# Designing a minibinder for bacterioferritin-associated ferredoxin

The target is bacterioferritin-associated ferredoxin: MDIESLKESIETKVYHIQPDREVPLHEHPTLDEVFYCVQGSGFGVLEDQEIELNPGDVFVAPAGKMHSIRNDEPIVLTAILIPVNRIVCHCNQVSYADIRKAMACGARTVEEIQEITGAGTGCGNCIGEIEHILSMACGCNNVSMDDAVKALHGGADTVEKMVEATGAGNGCGKCKHLLQNIIDIKR

The starting binder is: SEEDDKEIEEIEKEIDEIFEESKKNLDDPEELEKLIKKLIKIMEKLRDILRRNAGSDDFDIPEIALLFMVVVFRQIRRLIQKLEELQ

Predicted complex (target, then binder):
């Protein structure tokens, strides 16, 4: 195992969460996030379960998994964000990156993604995941395709203007090709 | 502590051994289940280390333990998927 290479690629954050603040459900499309409870108590929230967090407990949110934190008292969490090559369709080994490339070339429907990549021809669970990916212009900054199209109609007709209006592409820059395609084809 | 450092080194060796066994492209559900059980036991050891180090000013051990938990979690998911494909 190459620990040094892995450590160079991770991001560490510390969250101080007060109980009067709600953490909305969110996801990191290409990062696993591991929360470690330093102080206080609460729950790691997934769409279908909650996991109790006390000091020393861990909560893992895999890439693409919607999650949040719920707490009735102040909680301090350390989070490690770790890049992953996320496979969306395991049957055909179609990655998140493959689907994003298809979108940057104009794909907008599940049928178009299936035709281009083969994704969704094997397991039922990946259809819903593909639909979610198609709905997002930038998952990292929680910018939907609808938000991006609204910004375009509001005058954001360059990638730079789109980034300013929506926040999409801020940071890693990987969604800028999709933004340019949205501008080019108006959808 | 030196004890936690030694345990982390032993856990890393266990992970490496399991990953090498997993590369043999196992088609035996019993062997896959055996590997999954070993990985779950490693998750428990890492969780114990994290709990012992709660509130410590030294974050080196918790950081390494958290990295290992992600690596182990990813492998558990992969082996479970492979086990389901065989059944």

All structures and outcomes here are computed predictions, untested by experiment.

## Trial 1

What happens when the binder takes on I15R/L67K/F68H/Q81M? It ranks lower than the start, which remains the current lead. In the starting binder, I15 on helix 1 and L67 and F68 on helix 3 cover a hydrophobic patch formed by the target's M1, I3, L6 and I10, while Q81 meets target H90. The variant cannot be placed reliably. Putting charged and polar groups on that patch is a plausible cause, though no mutation is tested alone.

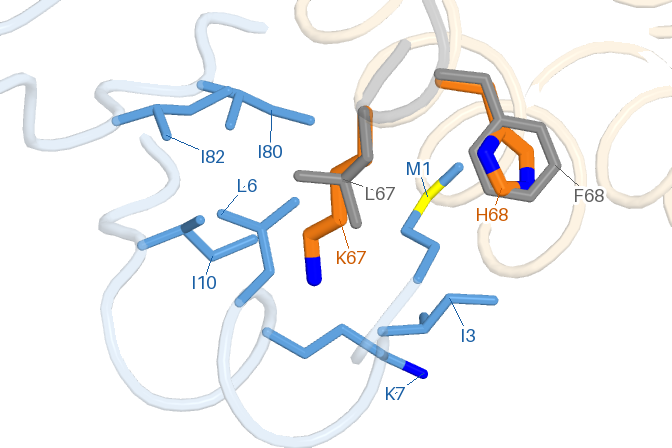
L67K and F68H, overlaid on the earlier pose near target M1, I3, L6 and I10, with old side chains gray, new ones orange and target residues blue. In every panel, a dashed line is a polar contact in that particular model; some don't hold up in repeat predictions, and the text doesn't count them.

## Trial 2

How about a bulkier hydrophobic residue, I15W? The ranking holds level, and the mutation is not kept. Tryptophan rests against target M1 just as isoleucine does, finding no new partner. Binder L67 gains contact with target I3, but binder E12 loses it, and two hydrogen bonds to the target's backbone disappear.

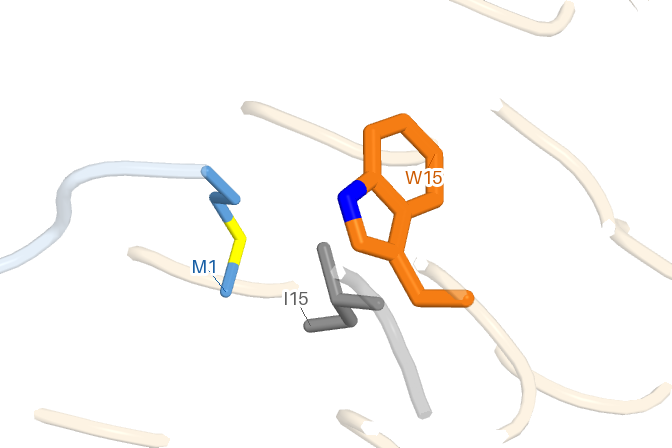
I15W beside target M1.

## Trial 3

What does A54V do, in the loop after the binder's helix 2? It is predicted to boost binding greatly, and the variant becomes the current lead. Alanine already makes a backbone hydrogen bond to target Y36 and touches target P55. Valine keeps both and also reaches the target's V38 and G56. Its two extra methyl groups probably fill space that alanine leaves empty.

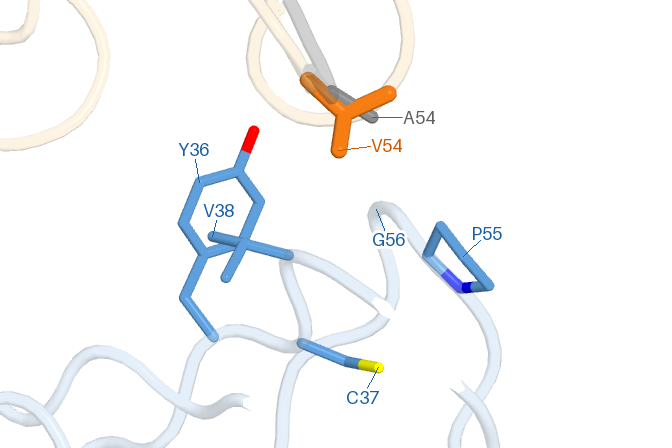
A54V with target Y36, V38, P55 and G56.

## Trial 4

Can the binder's helix 3 accept F59E? The modelled interface deteriorates, so phenylalanine stays. Its ring lies against the target's Y36 and T78, whereas glutamate makes no lasting contact. The likely cost is the loss of a broad nonpolar surface on the target's strands, with no salt bridge in return.

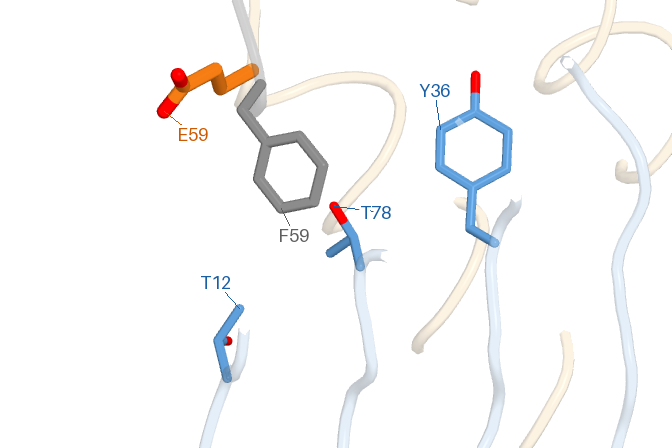
F59E near target T12, Y36 and T78.

## Trial 5

What follows from E12I/L50F/V54W/L67Q? The variant ranks far lower and is dropped, with its position on the target uncertain. In the current lead, binder E12 and L67 touch target I3 and L6 respectively, and binder L50 and V54 both make backbone hydrogen bonds to target Y36. Two large rings might crowd that arrangement, but the polar glutamine could matter too.

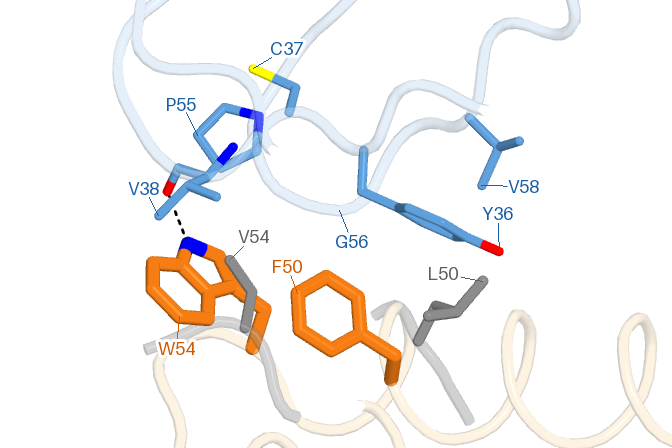
V54W and L50F around target Y36, V38, P55 and G56.

## Trial 6

How does the binder fare with M69Y on helix 3? The modelled interface improves, and this becomes the current lead. Methionine touches only target V58, while tyrosine spans V58 and V60. A flat ring seems well suited to covering neighboring valines on a strand. Meanwhile, binder L67 trades target L6 for I10, and binder R77 comes against target P62.

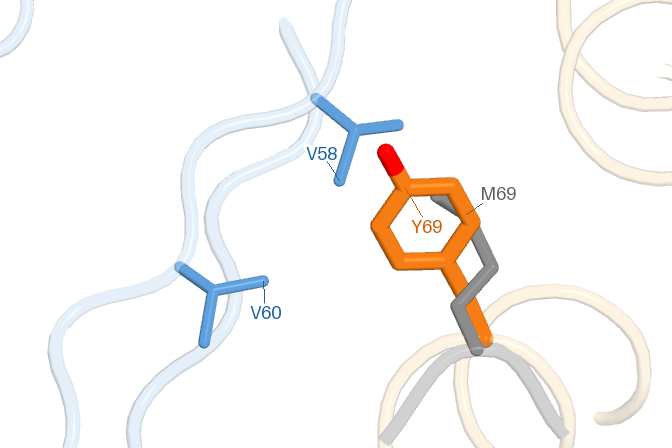
M69Y with target V58 and V60.

## Trial 7

What comes of I15F/D16W/V54W/E85T? Predicted binding diminishes sharply, and the set is discarded. Binder D16 and E85 only graze target M1 and H90 respectively, while binder I15 sits against M1 and V54 fits beside target V38 and P55. The variant has no dependable placement. V54W has now appeared in two steep declines, which makes it a suspect without isolating its effect.

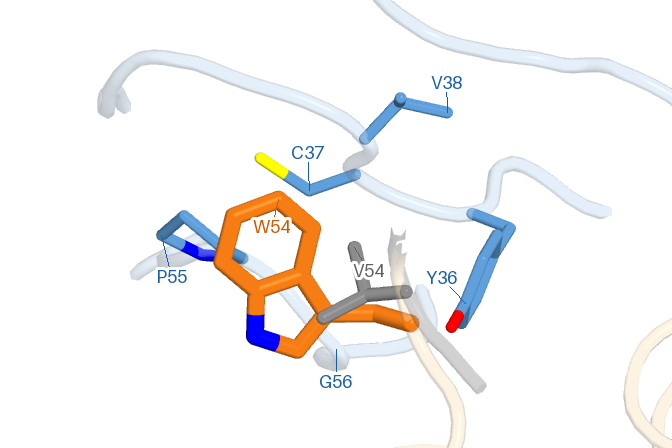
V54W near target Y36, V38, P55 and G56.

## Trial 8

What about R77Y, further along the binder's helix 3? The ranking is essentially unchanged, and arginine stays. Arginine leans on target P62, whereas tyrosine leaves it and merely brushes target H90. Since giving up that contact costs so little, it probably contributes little.

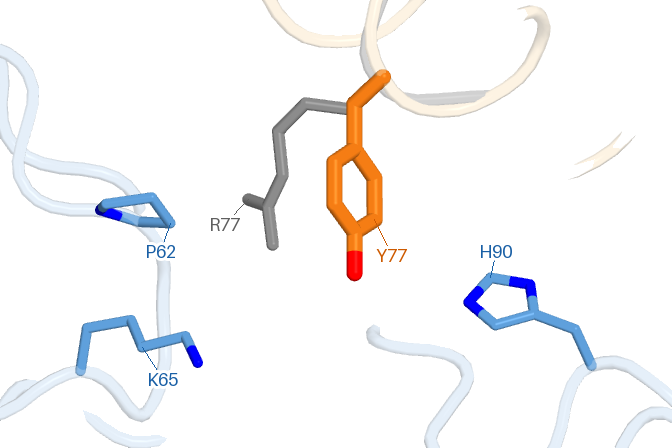
R77Y with target P62, K65 and H90.

## Trial 9

Where does D16G/R51V/L66F/R74K leave the binder? It ranks far below the current lead and is set aside, lacking a well-defined binding position. Before the change, binder L66 nestles among target V34, Y36, V58 and I80, and R51 forms a salt bridge with target D57. Binder R74 pairs with target D32 and hydrogen bonds to the backbone of I82 and P83.

Valine cannot form a salt bridge, lysine offers fewer hydrogen-bonding directions than arginine, and phenylalanine may be too large. Glycine could also loosen helix 1. Any of these might contribute.

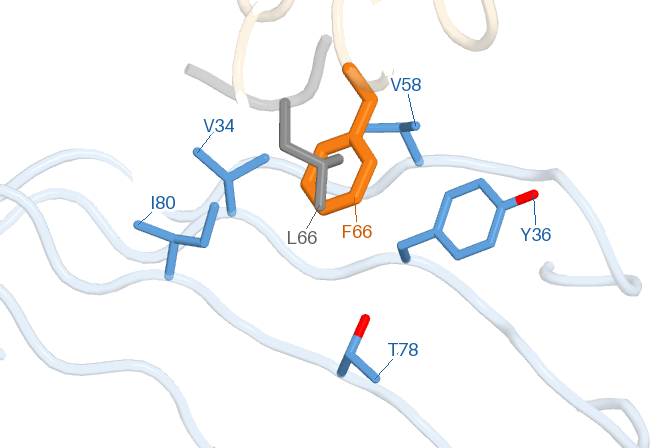
L66F among target V34, Y36, V58 and I80.

## Trial 10

Does reversing a charge on the binder's helix 1 with E12K matter? Predicted binding stays about the same, and the mutation is not adopted here. Both glutamate and lysine only skim the target's M1 and I3. Neither of those side chains is charged, which may explain the indifference.

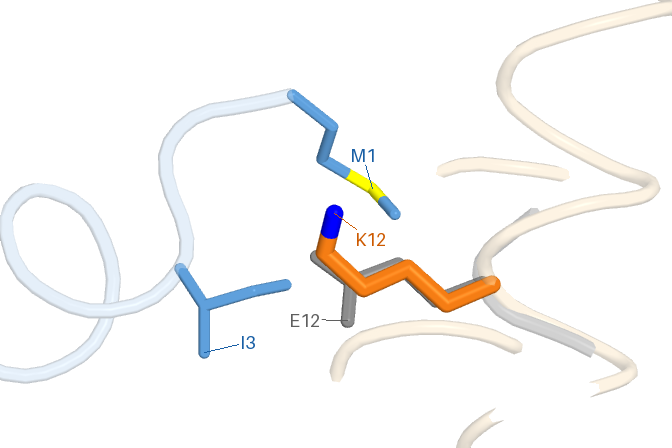
E12K near target M1 and I3.

## Trial 11

And E12K/L67I/R78F/Q81F together? This variant ranks higher, and all four mutations pass into the current lead. Binder K12 now settles against target I3. At binder position 67, leucine touches target I10 and I82, while isoleucine touches L6 and I10. Binder F81 lies against target H90, where glutamine had no stable contact by this stage. Position 78 stays out of steady contact with either residue.

Better nonpolar contact at 67 and 81 is a reasonable explanation, but the gain belongs to the group.

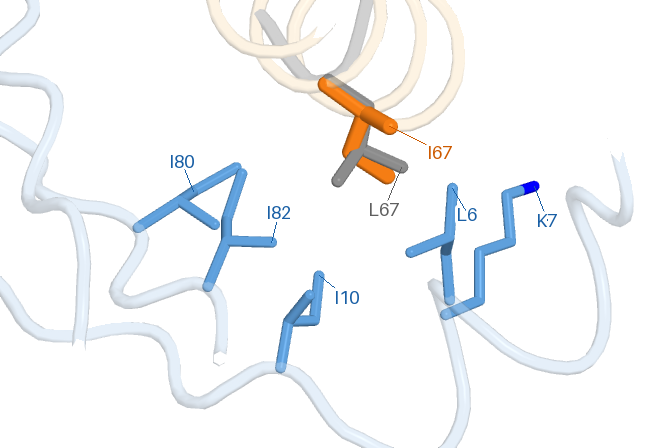
L67I with target L6, I10 and I82.

## Trial 12

What is the effect of R47N/R51K/V70E/V71A? The modelled interface holds roughly steady, and the current lead is retained. Binder N47 picks up a faint contact with target V58, K51 preserves the salt bridge to target D57, and the smaller A71 nearly loses target M1.

Binder E70 keeps valine's contacts with target D32, V34 and I82, but brings a negative charge close to D32. Binder R74 also loses its hydrogen bonds to the target's backbone, and I15 leaves M1. The contacts do not explain why these changes cost so little.

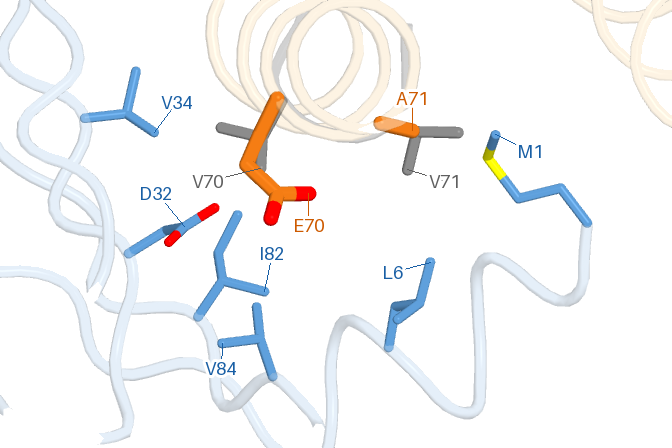
V70E and V71A near target M1, D32, V34 and I82.

## Trial 13

How does L66D/V70I/F73Q/F81Y compare? It is predicted to diminish binding severely and is not carried forward. No reliable placement emerges. In the current lead, these helix 3 positions run from the target's cluster around V34 and V58, past V60 and P62, to H90. Burying aspartate in place of binder L66 would be costly, and Q73 removes a ring from target V60 and P62. Both seem likelier causes than the two conservative swaps.

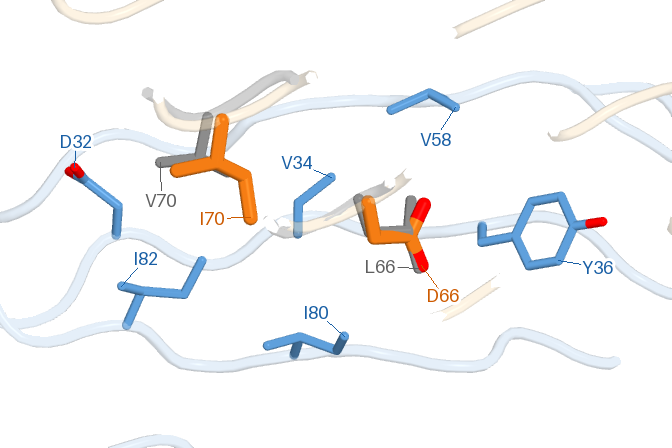
L66D and V70I, overlaid on the earlier pose near target V34, Y36, V58 and I80.

## Trial 14

What does I15F/V54I/F73W/R74V bring? The ranking falls a long way, the binder's placement becomes uncertain, and the current lead stands. Three mutations enlarge binder side chains that already meet the target: I15 at M1, V54 at V38 and P55, and F73 at V60 and P62. The fourth removes the group that pairs with target D32. Crowding or the missing salt bridge could be responsible.

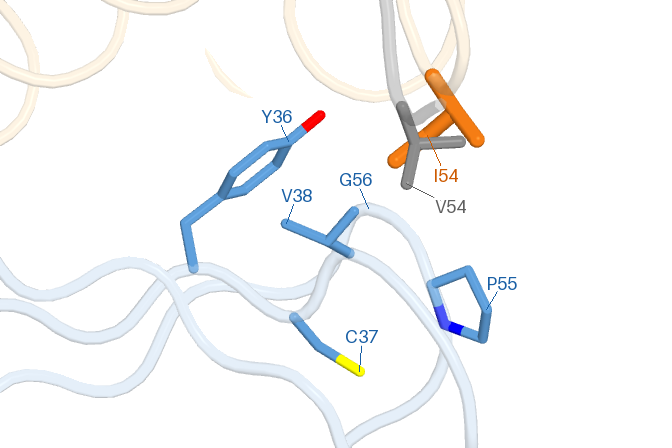
V54I beside target V38, P55 and G56.

## Trial 15

How does the binder respond to K12R/R47K/F59L/I67T? The modelled interface deteriorates, so none is kept. Binder R12 still touches target I3, and position 47 still has no regular partner. However, L59 loses phenylalanine's contacts with target Y36, T78 and I80, and T67 keeps target L6 but loses I10.

New contacts, including a hydrogen bond from binder E63 to target T12, evidently do not compensate. The loss at 59 echoes trial 4, although T67 may share the blame.

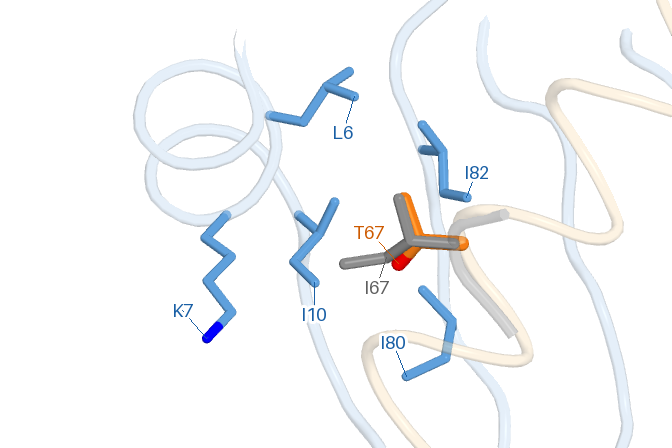
I67T with target L6, K7 and I10.

## Trial 16

What if the binder's helix 3 carries I64T? The variant ranks about level, and isoleucine stays. Isoleucine touches target I3, whereas threonine hydrogen bonds to target K7. Binder I67 also gains K7, while binder K12 loses I3. This looks like an even exchange of nonpolar for polar contact.

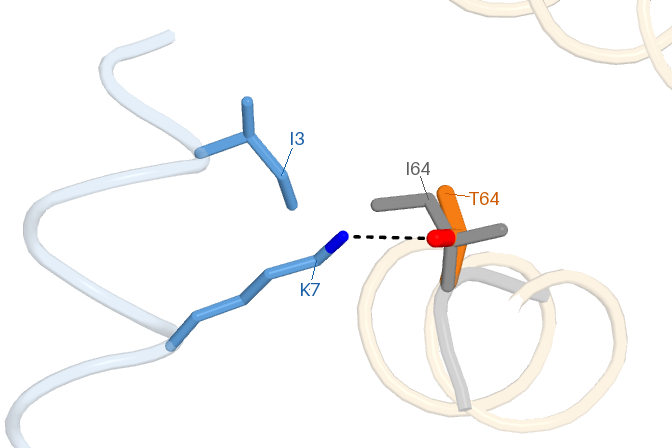
I64T with target I3 and K7.

## Trial 17

What does V70D do on its own? Predicted binding hardly moves, and valine is retained. Like glutamate in trial 12, aspartate keeps contact with target D32, V34 and I82 while placing like charges close together. Again, binder R74 loses its hydrogen bonds to the target's backbone. Binder I64 gains target K7, but the contacts do not clearly account for the tolerance.

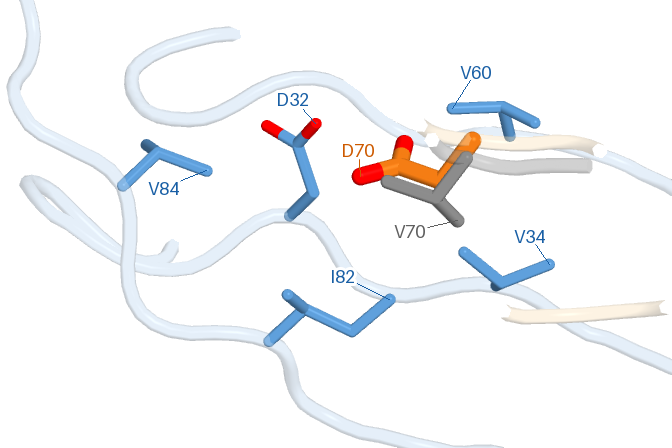
V70D near target D32, V34 and I82.

## What the predictions favor

The best design comes from trial 11 and carries E12K/A54V/L67I/M69Y/R78F/Q81F. It ranks far higher than the start, and its interface is predicted with confidence.

Its sequence is: SEEDDKEIEEIKKEIDEIFEESKKNLDDPEELEKLIKKLIKIMEKLRDILRRNVGSDDFDIPEIALIFYVVVFRQIRFLIFKLEELQ

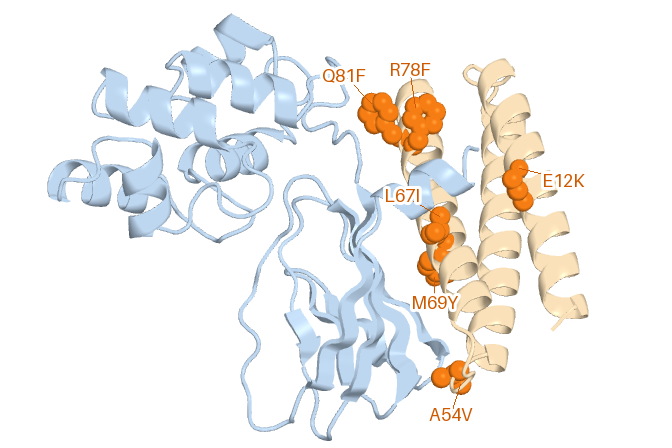
The final complex, with the target pale blue, the binder pale orange and side chains changed from the start shown as orange spheres.

The predictions favor a largely nonpolar helix 3, supported by the loop before it. The clearest preferences on the binder are valine at 54 beside target V38 and P55, phenylalanine at 59 against target Y36, and tyrosine at 69 across target V58 and V60.

Evidence from grouped mutations also favors keeping binder L66 and F73 on the target's strands, hydrophobic residues at 15, 67 and 68 over the target's N-terminal patch, and possibly F81 against target H90. Binder L50 and V54 hold target Y36 through backbone hydrogen bonds. A positive residue at 51 suits target D57, and arginine at 74 suits target D32, although its hydrogen bonds to the backbone appear dispensable.

Binder positions 12, 64, 70 and 77 tolerate the single substitutions tried. The changes to avoid are losing the ring at 59 and, less certainly, enlarging V54, replacing L66 or R74, or making position 67 polar.